# Changes to an antibody Fv against a TfoX N-terminal domain-containing protein

The target was a bacterial TfoX N-terminal domain-containing protein.

Target sequence: MPVSQEYLDYVLDQLTFFGQVQSRRMFGGAGLYLNALFFGLVADDVLYFKVDDTNKAEYLAAGSGPFRPFGAESYIMGYYEVPAEILEDRDLLKEWAAKAFQVALGKKVERAKKPASGNKKPRRKKS

Starting Fv, numbered sequentially along each chain: VH: QVQLQESGAGLVKPSETLSLTCGVAGGSVRFNTDSWIRQPPGKGLEWIGEIDSGGTTNYNPSLKSRVTISVDTSKSQFSLKLSSVTAADTAVYYCARSINDDIDNPYFAYWGQGTLVTVSS VL: DIQMTQSPSILSASVGDRVTITCRASQSLYVEVAWYQQKPGKAPTLVIYDTYKLHSGVPSRFSGTESGTEFTLTISSLQPDDFATYYCQQQHFNRSTFGQGTKLEIK

Structure prediction before any mutation:
């Protein structure tokens, strides 16, 4: 899953319309964060964003597939390849990144609502 | 299901290097993050650093100039080296493995039993 | 710079009491907290992860909540086995941080 520094720098530069994205090297690739919230990753010089049913249709329409870090066993990590034409267009990339960020934010809210361990759920304030 | 065991010398002289190894048994997920955590006698827990299954490390900034964490996947082990030790480095040292609901949210579900390392002449 | 400020440092209580331990993050948004229990001479054990979720095998009298930057562990009816030291912890970006601990003692 190696990622060249040149590719990572390019991705971060393209994301400047979305926000002040930070990267953290991990597992041979890099994770992408805005305000400490993980919303995407780069692996093998490919950009992936977090996906659920709210934003998956546009990835499928573009012919994008899921992130498969260890072959078929790991395919369900909830990340899909960002098309090159989206990555190259900062305005479109911002839109797709914002949806991925909302997916990441929504997952934290949904986990907070589940009473899986007898916990009572308070409402979180969104930023 | 995952079992961790610390090993290494329990006594280290000042200015020398503290060296510990954690053996890991069990587990099957390749997105593993393993940590070293220490606790001085009668005091709280301090995270030292981590290494993931891809070899990426992150260190506590207060310690990072002295810390090296490495992995030996062929032996299912990871290790800690802490250089230039003083009496302040006397602590129980734990290794721990995180579980993740997602790639980036580790929680220390598996801990070794801990090993006391004393820094003394 | 992210700090976890845990209070109280020492809490004296009786069996059957409802107890609350608080951990405050200095400036975190989108933060999840874990709670650990540690008995003398033993390694810490995970109690709560992801702010709200009970770890497997943990009694339902334990619960976690949050409000803003304040995170709370509650034991609804304290049992003898619950007297221990408790630590909160968060992962933030590229580091993990523990609170300083709360020692829960028998009154």
């Amino acid at each position: 899953m190696p990622v060249s520094q040149e590719y990572l720098d390019y991705v971060l530069d393209q994301l400047t319309f979305f926000g002040q994205v930070q990267s953290r090297r991990m597992f041979g690739g890099a994770g992408l964060y805005l305000n400490a919230l993980f919303f995407g990753l780069v692996a093998d010089d490919v950009l992936y964003f977090k996906v659920d049913d709210t934003n998956k249709a546009e990835y499928l329409a573009a012919g994008s597939g899921p992130f498969r870090p260890f072959g078929a066993e790991s395919y369900i990590m909830g990340y899909y390849e960002v098309p090159a034409e989206i990555l190259e267009d900062r305005d479109l990339l911002k839109e797709w990144a914002a949806k991925a960020f909302q997916v990441a934010l929504g997952k934290k809210v949904e986990r907070a609502k589940k009473p899986a361990s007898g916990n009572k759920k308070p409402r979180r304030k969104k930023s | 299901q995952v079992q961790l065991q610390e090993s290494g010398a329990g006594l280290v002289k000042p200015s020398e290097t503290l060296s510990l190894t954690c053996g890991v048994a069990g587990g099957s997920v390749r997105f593993n993050t393993d940590s070293w955590i220490r606790q001085p006698p009668g005091k709280g827990l301090e995270w030292i650093g981590e290494i993931d299954s891809g070899g990426t490390t992150n260190y506590n900034p207060s310690l990072k100039s002295r810390v090296t964490i490495s992995v030996d996947t062929s032996k299912s082990q990871f290790s800690l080296k802490l250089s230039s030790v003083t009496a302040a480095d006397t602590a129980v040292y734990y290794c721990a493995r995180s579980i993740n609901d997602d790639i980036d949210n580790p929680y220390f579900a598996y801990w070794g039993q801990g090993t006391l390392v004393t820094v003394s002449s | 710079d992210i700090q976890m400020t845990q209070s109280p440092s020492i809490l004296s209580a009786s069996v059957g009491d409802r107890v609350t331990i608080t951990c405050r993050a200095s400036q975190s948004l989108y933060v999840e907290v874990a709670w650990y229990q540690q008995k003398p001479g033993k390694a810490p054990t995970l109690v709560i992860y992801d702010t709200y979720k009970l770890h497997s095998g943990v009694p339902s009298r334990f619960s976690g909540t949050e409000s803003g930057t304040e995170f709370t562990l509650t034991i609804s009816s304290l049992q003898p086995d619950d007297f221990a030291t408790y630590y909160c912890q968060q992962q933030h970006f590229n580091r993990s941080t523990f609170g300083q601990g709360t020692k829960l003692e028998i009154k």

All structures and outcomes described here were computed, and none was verified by measurement.

## VH Ile103Leu and VL Phe93Leu

The first mutant combined VH Ile103Leu in CDR-H3 with VL Phe93Leu in CDR-L3, and predicted affinity increased. VH Leu103 stayed against the target's hydrophobic Phe27, Phe38 and Met77, giving up Tyr79. VL Leu93 still lay against target Arg24 and Tyr33, but lost Gln22, Ser23 and a backbone hydrogen bond to Arg24.

Elsewhere, VH Phe31 reached target Phe67 and VH Asp104 gained a salt bridge to target Lys50, while VH Glu50 lost its bridge to target Arg24. This mutant alone could not show which change helped. Both were carried forward.

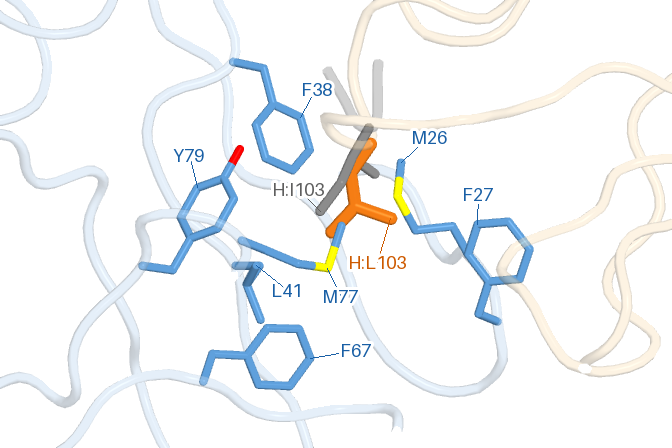
VH Ile103Leu, with the old side chain in gray, the new one in orange and target residues, including Phe27, Phe38, Met77 and Tyr79, in blue. The close-ups each come from a single predicted structure, whose polar contacts are dashed; only those that persist from model to model count as bonds in the text.

## VH Phe31Leu and VL Glu32Asp

Pairing VH Phe31Leu in CDR-H1 with VL Glu32Asp in CDR-L1 was predicted to be neutral. Leucine retained the ring's contacts with target Met1, Phe27, Pro69 and Phe70, lost Phe67 and Met77, and added a backbone hydrogen bond to Tyr75. VL Asp32 preserved the salt bridge to target Arg111 and formed another to Lys108. Each change conserved its side chain's character, and gains may have offset losses. Neither was kept.

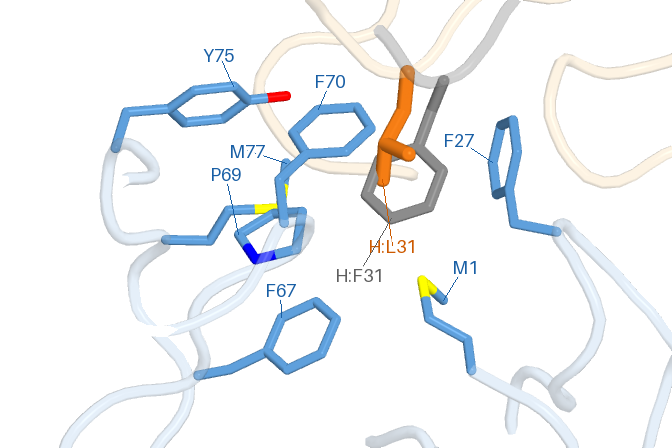
VH Phe31Leu beside target Phe27, Phe67, Pro69, Phe70 and Met77.

## VH Leu103Ile

The reversion VH Leu103Ile left predicted affinity about level with the best design so far. Isoleucine added target Phe67 and Tyr79 to the leucine's contacts, but the salt bridges from VH Asp102 to target Lys107 and from VH Asp104 to target Lys50 disappeared. Either aliphatic residue seemed to suit this hydrophobic patch, which suggested that VL Phe93Leu accounted for most of the first mutant's gain. Leucine stayed.

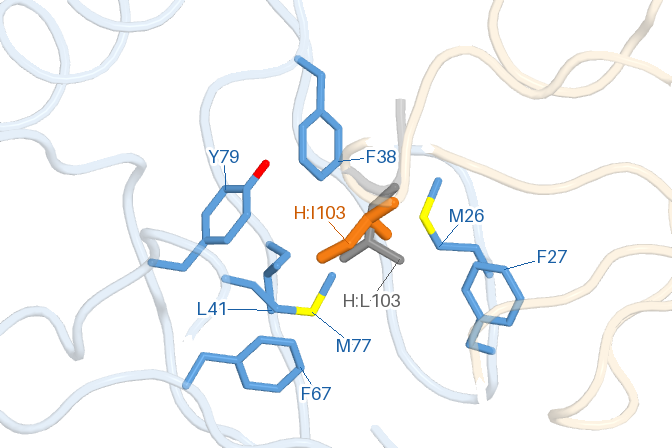
VH Leu103Ile among target Phe27, Phe38, Phe67, Met77 and Tyr79.

## VH Asp52Glu and VL Glu32Met

With VH Asp52Glu in CDR-H2 and VL Glu32Met, predicted affinity decreased sharply. VH Asp52 had rested on target Phe27 and hydrogen-bonded to its backbone. The longer glutamate did the same and also touched Met26. VL Met32 lay against target Lys108, but had no charge to pair with Arg111.

The Fv shifted, and VH Phe31 lost target Phe67 and Met77. The longer VH side chain, the missing VL charge or both could have been responsible, and both changes were dropped.

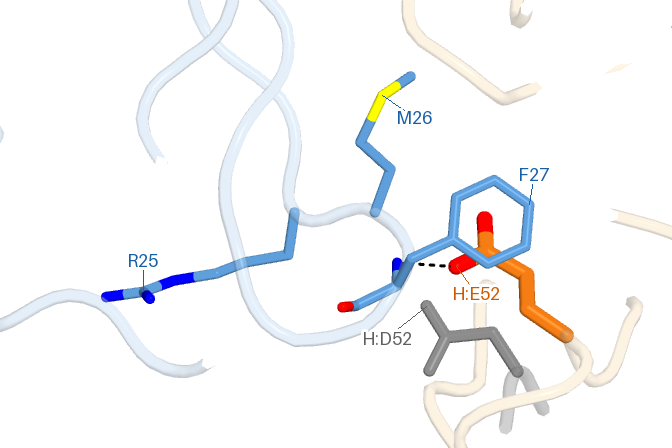
VH Asp52Glu next to target Arg25, Met26 and Phe27.

## VH Asp52Arg

On its own, VH Asp52Arg was predicted to be strongly deleterious. The mutant could not be placed reliably on the target, so its contacts were unknown. Aspartate can accept a hydrogen bond from a backbone amide, as it probably did at target Phe27. A long, positive arginine would be a poor substitute, especially near target Arg24 and Arg25. Aspartate was retained.

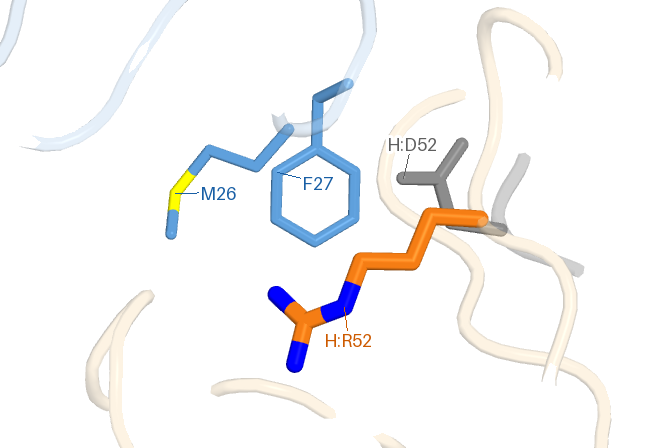
VH Asp52Arg with target Met26 and Phe27.

## VH Asn32Asp

VH Asn32Asp in CDR-H1 made no appreciable difference to predicted affinity. Both residues only grazed target Phe27, so the added charge probably had little to interact with. A contact between VH Val29 and target Phe70 was lost at no evident cost. The change was not adopted.

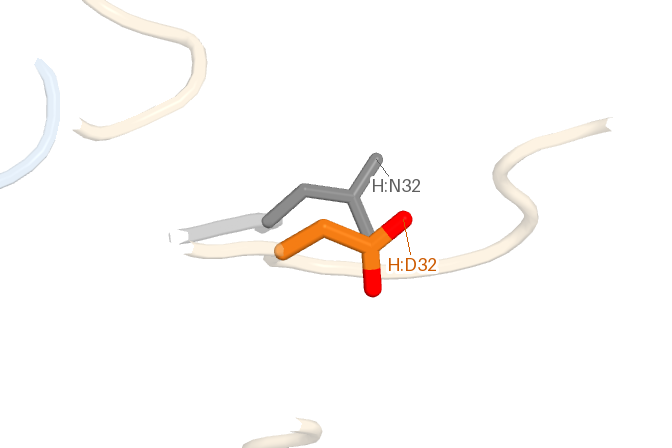
VH Asn32Asp, with no target residue near enough to be drawn.

## VH Phe31Met and VH Leu103Gln

Predicted affinity decreased when VH Phe31Met was combined with VH Leu103Gln. Methionine held on to target Phe27 and Phe70 and reached Ile76, but lost Met1, Phe67, Pro69 and Met77. Glutamine left the leucine's site on target Phe27, Phe38 and Met77 and merely brushed Tyr75.

The Fv moved, and VH Asp104 lost its salt bridge to target Lys50. A polar amide plausibly suited the hydrophobic patch poorly, although its effect could not be separated from the loss of the aromatic ring. The best design so far was unchanged.

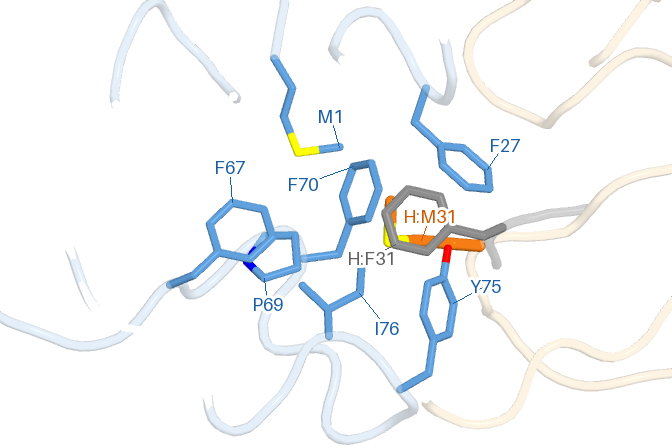
VH Phe31Met near target Phe27, Pro69, Phe70 and Ile76.

## VH Asp102Glu

VH Asp102Glu in CDR-H3 was predicted to be neutral. Glutamate kept the backbone hydrogen bond to target Tyr79, but lost the aspartate's other hydrogen bond to that residue and its salt bridges to Lys50 and Lys107. As the Fv shifted, VH Glu50 regained its bridge to target Arg24, which may have compensated. Aspartate remained in the design.

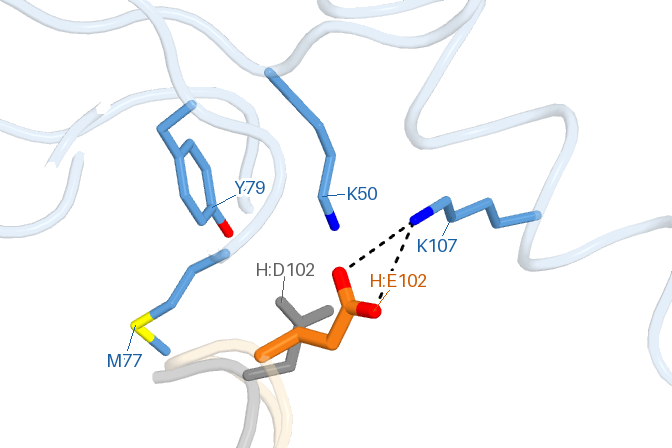
VH Asp102Glu with target Lys50, Met77, Tyr79 and Lys107.

## VH Thr56Arg and VL Tyr52Glu

Together, VH Thr56Arg in CDR-H2 and VL Tyr52Glu in CDR-L2 brought a large decrease in predicted affinity. Threonine had sat against target Arg25 and Met26. Arginine instead touched Arg25 and Gly28, bringing two positive charges close together. VL Glu52 formed a salt bridge with target Arg111 but lost the tyrosine's contact with Lys114.

The Fv was displaced, and VH Phe31 lost target Met1 and Met77. Charge repulsion was a plausible cause, though removing the tyrosine ring may also have mattered. Both changes were discarded.

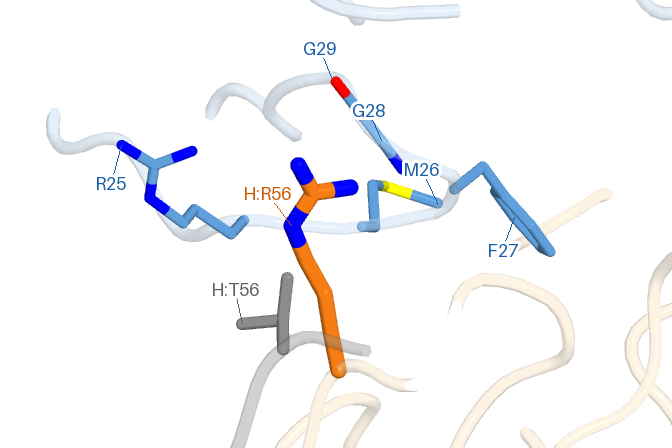
VH Thr56Arg alongside the target stretch from Arg25 to Gly29.

## VH Asp52Asn and VL Tyr30Asn

The mutant carrying VH Asp52Asn and, in CDR-L1, VL Tyr30Asn was predicted to be highly deleterious. No dependable model of its complex emerged. The VH change removed the charge beside the backbone of target Phe27. The VL change removed a ring that had covered target Asn35, Leu37 and the helix residues Phe101 and Leu105, a mostly hydrophobic surface that a small amide would probably cover poorly. Either loss might have sufficed, and neither change was kept.

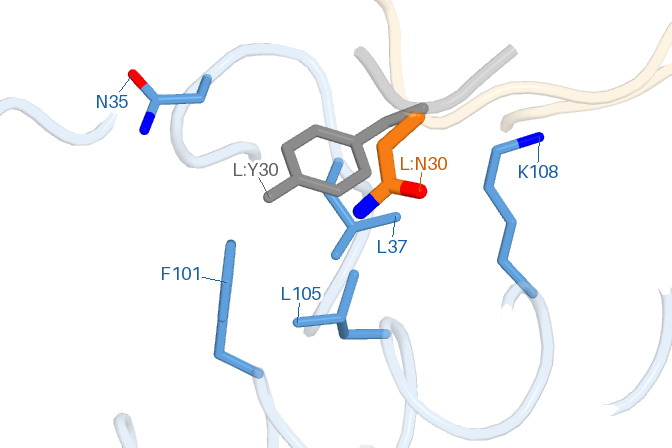
VL Tyr30Asn, laid onto the earlier design's pose, with target Asn35, Leu37, Phe101, Leu105 and Lys108.

## VL Lys53Thr

VL Lys53Thr in CDR-L2 was predicted to be beneficial. Lysine had held a positive charge close to target Arg111, whereas the small, uncharged threonine made only glancing contact with it. Relief of repulsion was the likeliest explanation.

Elsewhere, VL Leu29 met target Asn35, VL Tyr30 formed a main-chain hydrogen bond with the same residue, and VH Glu50 paired with target Arg24. In exchange, VH Asp102 lost its bridge to target Lys50, and VL Leu93 and Asn94 no longer rested against target Arg24. This mutant became the best design so far.

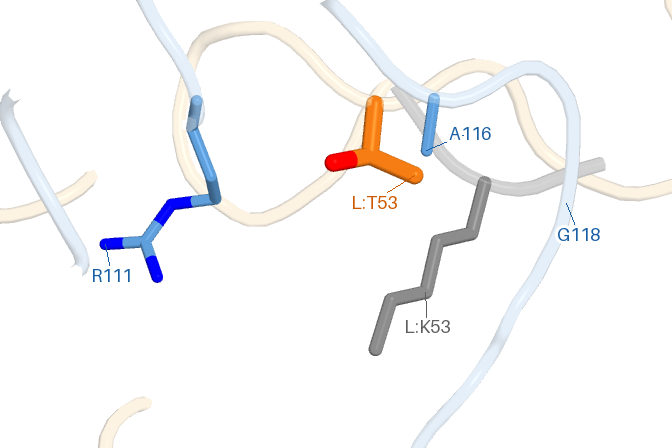
VL Lys53Thr near target Arg111, Ala116 and Gly118.

## VH Asp52Ser and VH Asp101Gly

Combining VH Asp52Ser with VH Asp101Gly in CDR-H3 greatly decreased predicted affinity. The Fv's position on the target became uncertain, leaving no new contacts to interpret. VH Asp101 had scarcely reached target Met77, so suspicion fell on the loss of VH Asp52 and its hydrogen bond to target Phe27. However, glycine could also have loosened CDR-H3. Both aspartates were retained.

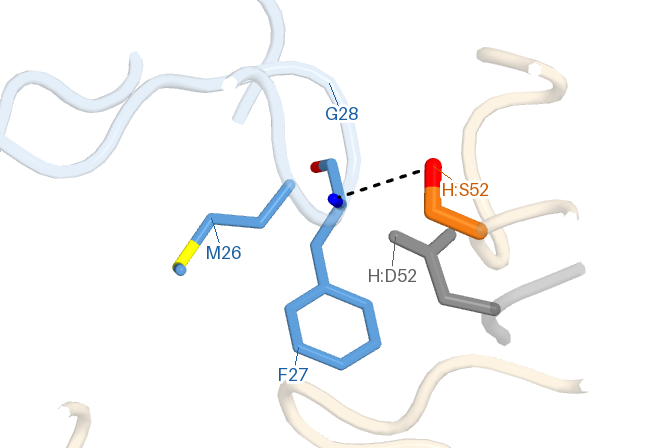
VH Asp52Ser beside target Met26, Phe27 and Gly28.

## VH Phe31Asn

VH Phe31Asn was predicted to be deleterious. Phenylalanine had spanned target Met1, Phe27, Pro69, Phe70 and Met77, while asparagine reached only Phe70. The bridge from VH Glu50 to target Arg24 also broke. Given the earlier tolerance of leucine, this position appeared to need hydrophobic bulk more than an aromatic ring as such. Phenylalanine stayed.

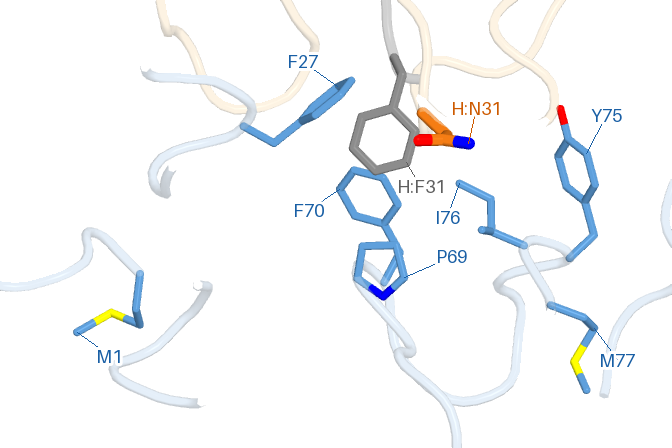
VH Phe31Asn among target Met1, Phe27, Pro69, Phe70 and Met77.

## VL Glu32Asp

Predicted affinity was essentially unchanged by VL Glu32Asp alone. Both acids formed salt bridges with target Lys108 and Arg111, whose long, flexible side chains could probably adjust to the shorter partner. VH Asp102 regained its bridge to target Lys50 without clear benefit. The change was not carried forward.

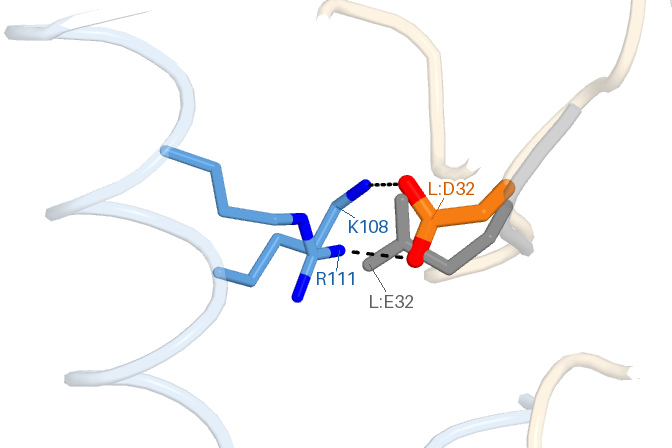
VL Glu32Asp with target Lys108 and Arg111.

## The final design: VH Ile103Leu, VL Lys53Thr and VL Phe93Leu

The best design overall carried these three changes. Its predicted affinity was much higher than that of the starting Fv, and its interface was modelled with confidence.

Final sequence: VH: QVQLQESGAGLVKPSETLSLTCGVAGGSVRFNTDSWIRQPPGKGLEWIGEIDSGGTTNYNPSLKSRVTISVDTSKSQFSLKLSSVTAADTAVYYCARSINDDLDNPYFAYWGQGTLVTVSS VL: DIQMTQSPSILSASVGDRVTITCRASQSLYVEVAWYQQKPGKAPTLVIYDTYTLHSGVPSRFSGTESGTEFTLTISSLQPDDFATYYCQQQHLNRSTFGQGTKLEIK

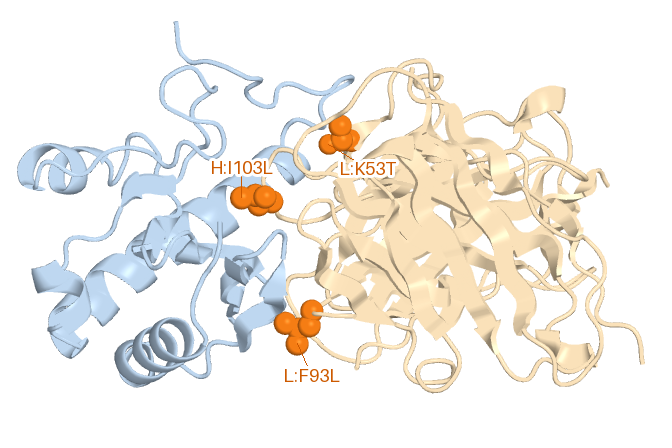
The whole final complex, with the target in pale blue, the Fv in pale orange and the side chains that differ from the start as orange spheres.

## What this target wanted from a binder

The predictions favored hydrophobic side chains on the patch around target Phe27, Phe38, Phe70 and Met77: phenylalanine or possibly leucine at VH 31, and leucine or isoleucine at VH 103. Leucine appeared preferable to phenylalanine at VL 93, beside target Tyr33. VL Tyr30 covered target Leu37, Phe101 and Leu105, and VL Tyr52 lay along target Arg111, although neither tyrosine was changed alone.

At VH 52, they favored a short, acidic aspartate against the backbone of target Phe27. Every mutant that replaced it fared far worse, though only arginine was tried by itself. Near target Lys108 and Arg111, either acid served at VL 32, and uncharged threonine was preferred to lysine at VL 53.

The predictions argued against polar residues on the hydrophobic patch, and against positive charge near target Arg111 or, less certainly, Arg25. A new salt bridge did not by itself ensure higher predicted affinity, and the best design kept its hydrophobic contacts while shedding a like-charge pairing.